# Editing a minibinder against a carboxypeptidase regulatory-like domain protein

The target is a carboxypeptidase regulatory-like domain-containing protein from Pseudomonadota, and the sequence used here may be a single domain of it. The site lies mainly near its N-terminus, along a stretch of strands and loops.

Target sequence: MPQIILMQPGQPVADFGVIGTKITVAGAMVDAADHQSDSGQIVEIRHNGATAQVGGDGAYLAIIEIPPAQYSDAVYGGEGEPDTPAQRLPLDPNTLVITLWPTA

Starting binder, 78 residues: QYTIDVTIDRAGLLVVTVTRGNEAFTLGIPLSAFPGPFTDRVRSRIRRRLSDFFNQIDVPHDDDDRILDRAREWFRND

Computed backbone of the complex, before any changes:
Amino acid sequence: MPQIILMQPGQPVADFGVIGTKITVAGAMVDAADHQSDSGQIVEIRHNGATAQVGGDGAYLAIIEIPPAQYSDAVYGGEGEPDTPAQRLPLDPNTLVITLWPTA
Amino acid sequence: QYTIDVTIDRAGLLVVTVTRGNEAFTLGIPLSAFPGPFTDRVRSRIRRRLSDFFNQIDVPHDDDDRILDRAREWFRND
């Protein structure tokens, strides 16, 4: 389960859902795995006029912090080319941090 | 095999967490965003959120009434 942080505990936040690496906030959906790279990423969800959307200039609803991609170690049986080259590991949803802003 | 954990904090953030093997699914519903007392309309709106979530993750809706009763208690105490 991702870590859920409230910017201001006690204030209302948007409804949200987390299914694997897919995060929904106020109807805007982000798949964190699609945003992960070799450096850390931050995805902002904002209320822009009548709707929530990723990015834009509106008030914050949520921020999703996505860690850098992790790789397995290469495995060598002898000299030369590895028996098993390093592989990019799937994003572990437990490494995600979701911060929610007050809506009012 | 599923387990369902339900929490409601003092501010009325209802969190439903469903665990199935290595998978976890989370729904957060801010009860404080709903108007007035726990009317039939409010109950139906929350039930719709629960039903949509459980359908999306293919989990039976057996716990809906239990979760709604927890939400009602929050409204009554607030």

The binder's third strand pairs with the target through backbone hydrogen bonds to target Phe16 and Val18. Its second strand meets target Met1, Leu6 and Phe16, while its first helix reaches target Asp15 and Ile19.

All structures and binding changes here are computed predictions, not laboratory observations. Each variant is made from and compared with the reference, meaning the best design up to that point.

## Thr17→Ile

With Thr17→Ile in its second strand, the design is predicted to bind better. Both side chains rest against target Met1. Isoleucine keeps the β-branched shape that suits a strand but replaces the hydroxyl with hydrocarbon, probably a better match for the nonpolar methionine. This variant becomes the reference.

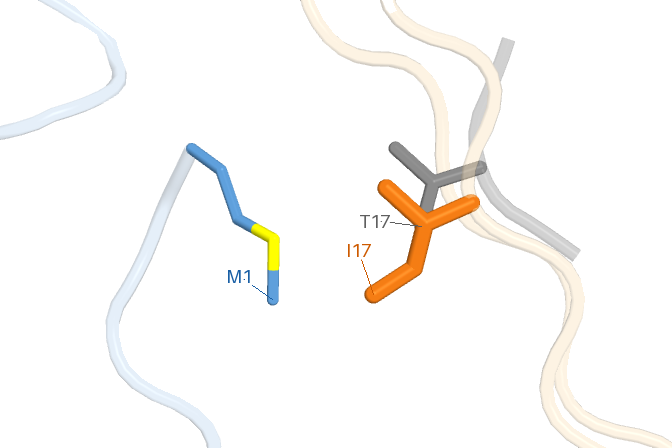
Thr17→Ile beside target Met1, with the old side chain in gray, the new one in orange and the target in blue. Each close-up shows one of several predicted models, with close polar atoms joined by dashes; the text counts only contacts that most of the models share.

## Val15→Thr

Val15→Thr, on the same strand, gives a poorer predicted binder and is dropped. Neither residue holds a steady contact with the target, so contacts do not explain the loss. One possibility is that the added hydroxyl sits uncomfortably in nonpolar surroundings.

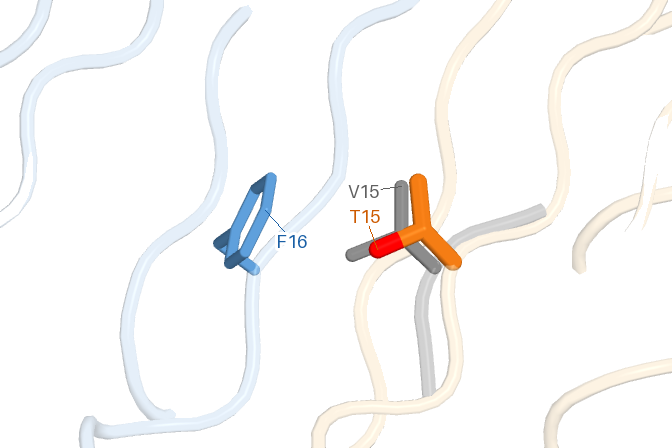
Val15→Thr, shown with target Phe16.

## Leu13→Val

The Leu13→Val variant is far inferior by the score. In the reference, this second-strand leucine nestles among target Leu6, Val13 and Phe16. With valine, the binder can no longer be placed on the target with confidence. The shorter side chain may fail to reach that hydrophobic cluster, and leucine stays.

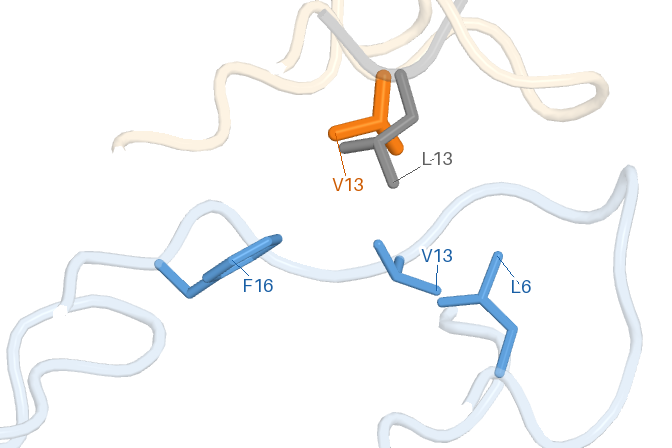
Leu13→Val, laid onto the reference's pose, with target Leu6, Val13 and Phe16.

## Gln56→Ile

After Gln56→Ile in the first helix, the design is predicted to bind worse. Isoleucine touches target Ile19 just as glutamine does, so the extra hydrophobicity brings no new partner. A β-branched side chain may fit this helical position awkwardly. The reference keeps glutamine.

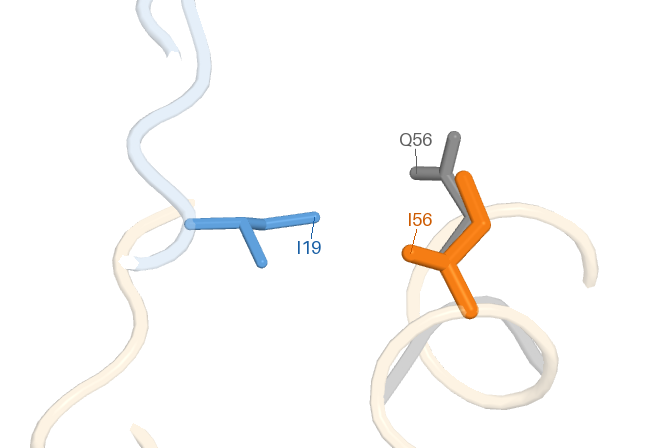
Gln56→Ile next to target Ile19.

## Gly28→Ser

Gly28→Ser makes a far poorer predicted binder and is set aside. The glycine, in the third strand, forms a backbone hydrogen bond with target Phe16, whereas the serine variant has no reliable modelled position on the target. Serine has the same backbone bonding groups, which suggests that the trouble is a lack of room for even a small side chain.

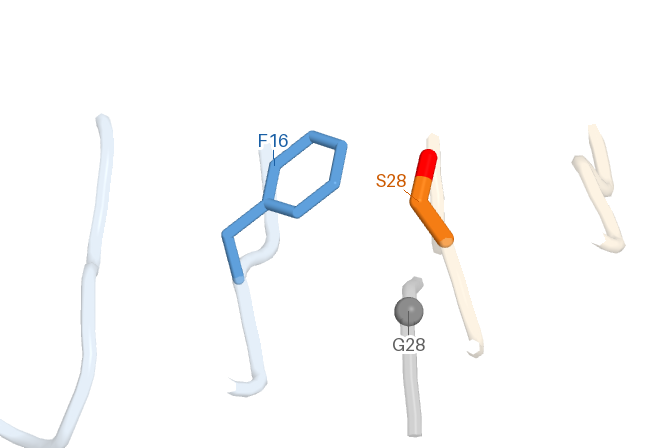
Gly28→Ser alongside target Phe16.

## Phe25→Ser

Phe25→Ser, also in the third strand, is far superior by the score. Phenylalanine and serine both contact target Ile19, so no change of partner accounts for the gain. Perhaps the bulky ring crowds a spot where the binder's helix also meets the target, and a small residue lets the surfaces settle together. The reference now carries Thr17→Ile + Phe25→Ser.

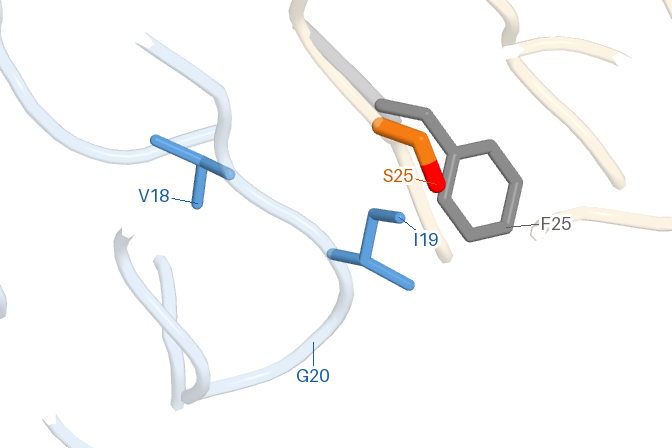
Phe25→Ser with target Val18, Ile19 and Gly20.

## Arg10→Ser

The loop edit Arg10→Ser leaves predicted binding about the same. Neither side chain engages the target consistently, which fits with the loss of a long, charged residue making little difference. The edit is not carried forward.

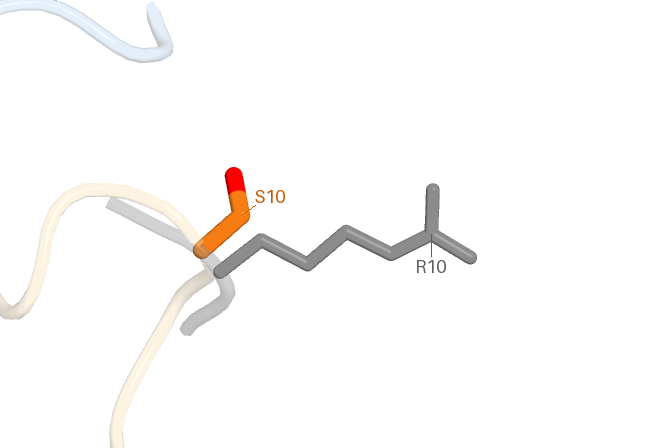
Arg10→Ser, with no target residue near enough to be drawn.

## Leu13→Met

With Leu13→Met, the design is predicted to bind far worse. Methionine retains leucine's contact with target Phe16 but loses target Leu6 and Val13. Elsewhere, binder Thr26 picks up a contact with target Phe16, without making up the difference. Taken with the valine result, this suggests that the cluster needs leucine's combination of reach and a forked tip, beyond simple hydrophobicity. Leucine is retained.

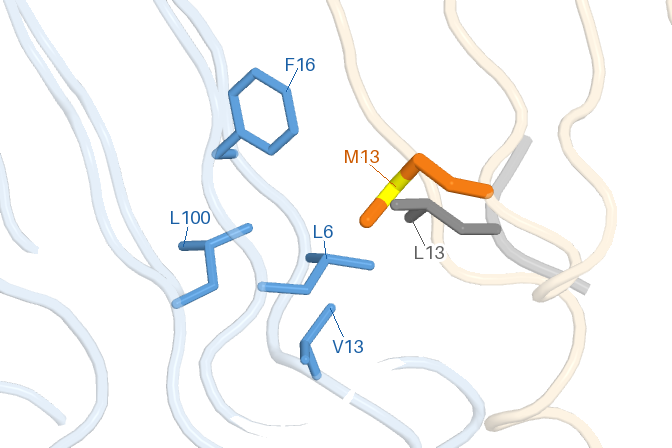
Leu13→Met among target Leu6, Val13, Phe16 and Leu100.

## Phe53→Tyr

Phe53→Tyr, in the first helix, is far inferior by the score. The reference's phenylalanine leans on target Ile19, while tyrosine has no lasting contact with the target. The added hydroxyl is probably hard to accommodate in a nonpolar space and may push the ring out of place. The reference is unchanged.

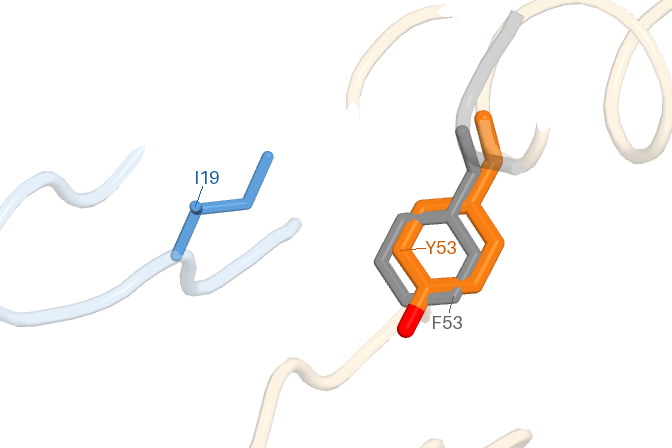
Phe53→Tyr, shown with target Ile19.

## Pro30→Ile

The third-strand edit Pro30→Ile yields a much poorer predicted binder. Proline lies against the target loop formed by Val13, Ala14 and Asp15, and with isoleucine the arrangement of the complex becomes uncertain. Proline's compact ring and restricted backbone may shape the strand to fit that loop. It stays in the reference.

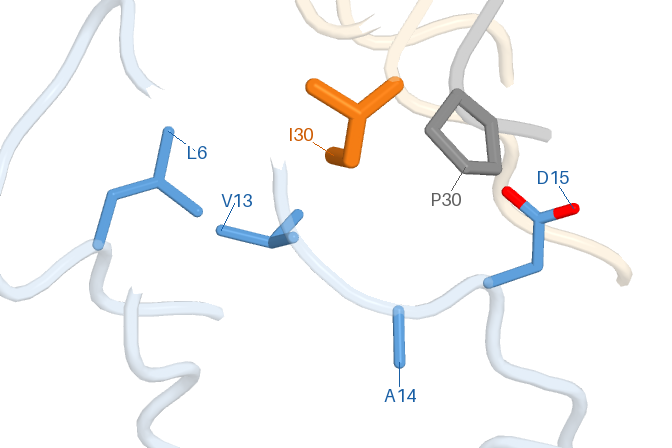
Pro30→Ile with target Leu6, Val13, Ala14 and Asp15.

## Thr26→Ile

Thr26→Ile, in the third strand, is superior by the score. Threonine's contribution in the reference is a backbone hydrogen bond with target Val18. Isoleucine preserves that bond and adds packing against target Met1, Pro2, Ile4, Phe16 and Val18. In a nearby loop, binder Asn22 also gains a backbone hydrogen bond to target Asn94.

The likely benefit is that a strand-friendly, nonpolar side chain now covers a hydrophobic patch that threonine leaves underused. The edit joins Thr17→Ile + Phe25→Ser in the reference.

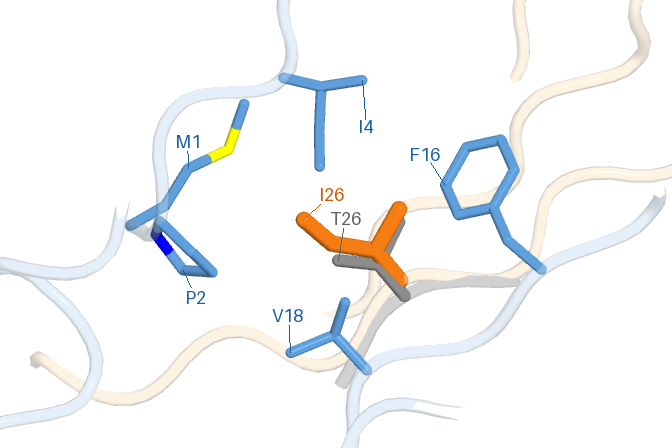
Thr26→Ile with target Met1, Pro2, Ile4, Phe16 and Val18.

## Pro30→Asn

The Pro30→Asn variant is predicted to bind far worse and is discarded. Proline's fit against target Val13, Ala14 and Asp15 gives way to a complex that cannot be modelled confidently. Since both a polar and a nonpolar replacement do badly, the ring itself seems to be what matters.

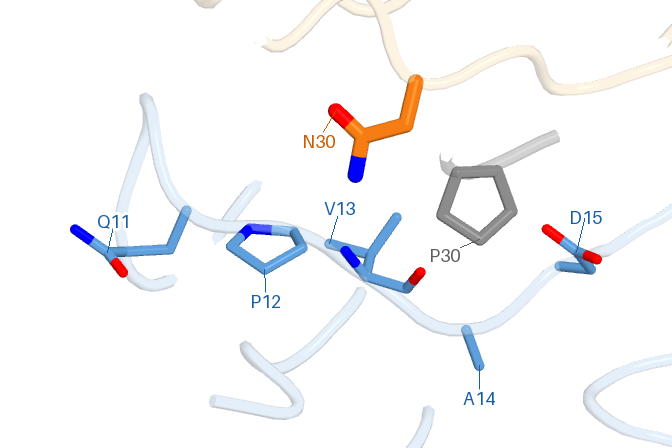
Pro30→Asn beside the target stretch from Gln11 to Asp15.

## Arg49→Lys

Arg49→Lys, in the first helix, is about level with the reference by the score. Arginine lies against target Asp15 and forms a salt bridge with it, whereas lysine only grazes it. That particular bridge appears dispensable, although both residues are positive and the value of the charge remains untested. Arginine stays.

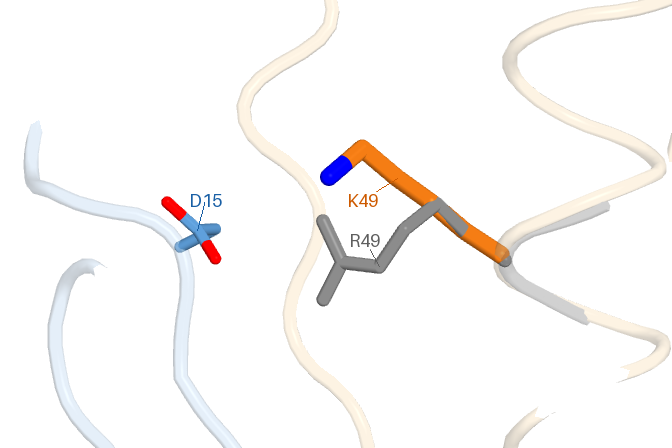
Arg49→Lys near target Asp15.

## Gln56→Ala

Gln56→Ala gives a comparable predicted binder and is not adopted. Glutamine's contact with target Ile19 dwindles to a light touch with alanine. Either that contact adds little, or alanine's preference for helices offsets its loss.

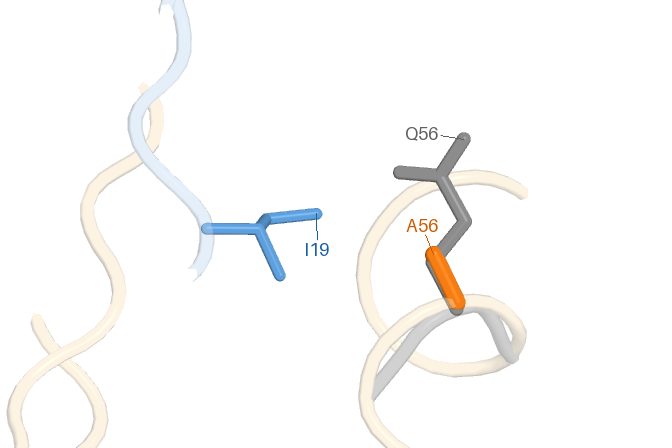
Gln56→Ala next to target Ile19.

## Ser32→Thr

Predicted binding is essentially unchanged by Ser32→Thr. Either residue in this binder loop merely brushes target Pro12, so the added methyl group seems to find little to engage. The reference keeps serine.

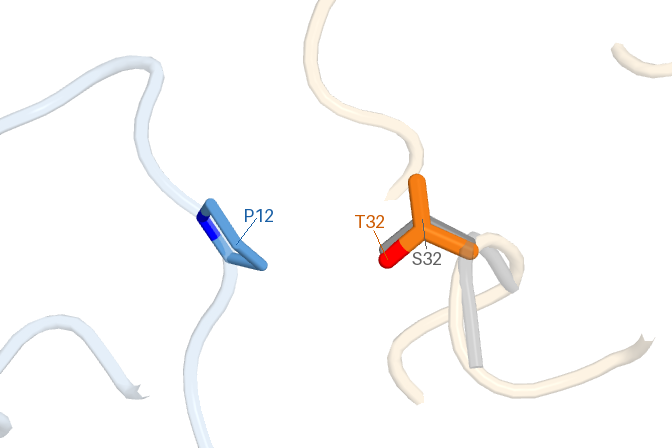
Ser32→Thr near target Pro12.

## Gln56→Glu

With Gln56→Glu, the design is predicted to bind about as well as the reference. Glutamate has nearly the shape of glutamine and maintains the contact with target Ile19. This position thus accepts a negative charge or a smaller side chain, consistent with isoleucine's problem being one of shape. The edit is not kept.

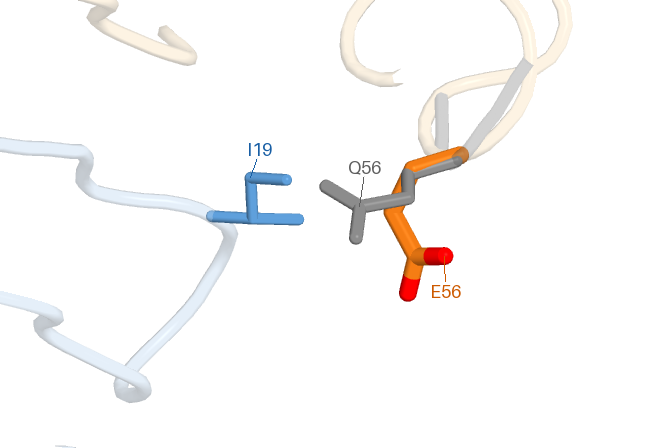
Gln56→Glu alongside target Ile19.

## Thr17→Ile + Phe25→Ser + Thr26→Ile

The best design of the series combines Thr17→Ile + Phe25→Ser + Thr26→Ile. It is a far better predicted binder than the starting design, and its interface is modelled with confidence.

Final sequence: QYTIDVTIDRAGLLVVIVTRGNEASILGIPLSAFPGPFTDRVRSRIRRRLSDFFNQIDVPHDDDDRILDRAREWFRND

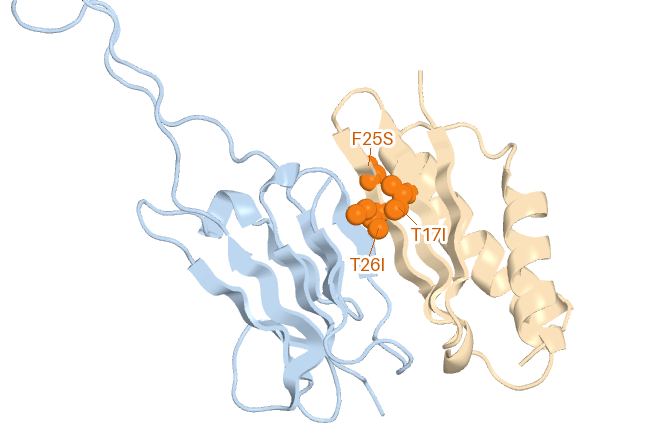
The whole final complex, with the target in pale blue, the binder in pale orange and the side chains that differ from the start as orange spheres.

## What this target wants from a binder

The predictions favor a binder strand that pairs with the backbone of target Phe16 and Val18, surrounded by closely fitted nonpolar side chains. On that strand, they favor isoleucine at binder position 26 to cover the target's N-terminal hydrophobic patch, glycine at 28 where space appears tight, and proline at 30 against the target loop. At 25, small serine does far better than bulky phenylalanine.

On the neighboring binder strand, the preferred residues are leucine at 13, facing target Leu6, Val13 and Phe16, and isoleucine at 17, facing target Met1. The helix is best served by phenylalanine at 53, against target Ile19. There is more latitude at binder positions 10, 32 and 49, at least for the replacements tried, and 56 accepts alanine or glutamate.

The changes to avoid, because they cost the most in predicted binding, are replacing binder Gly28 or Pro30, reshaping Leu13 and adding a hydroxyl to Phe53. Threonine at 15 and isoleucine at 56 carry smaller penalties. Added hydrophobicity is favored on the strands facing the target's N-terminus, while around target Ile19, size and shape appear to count for more.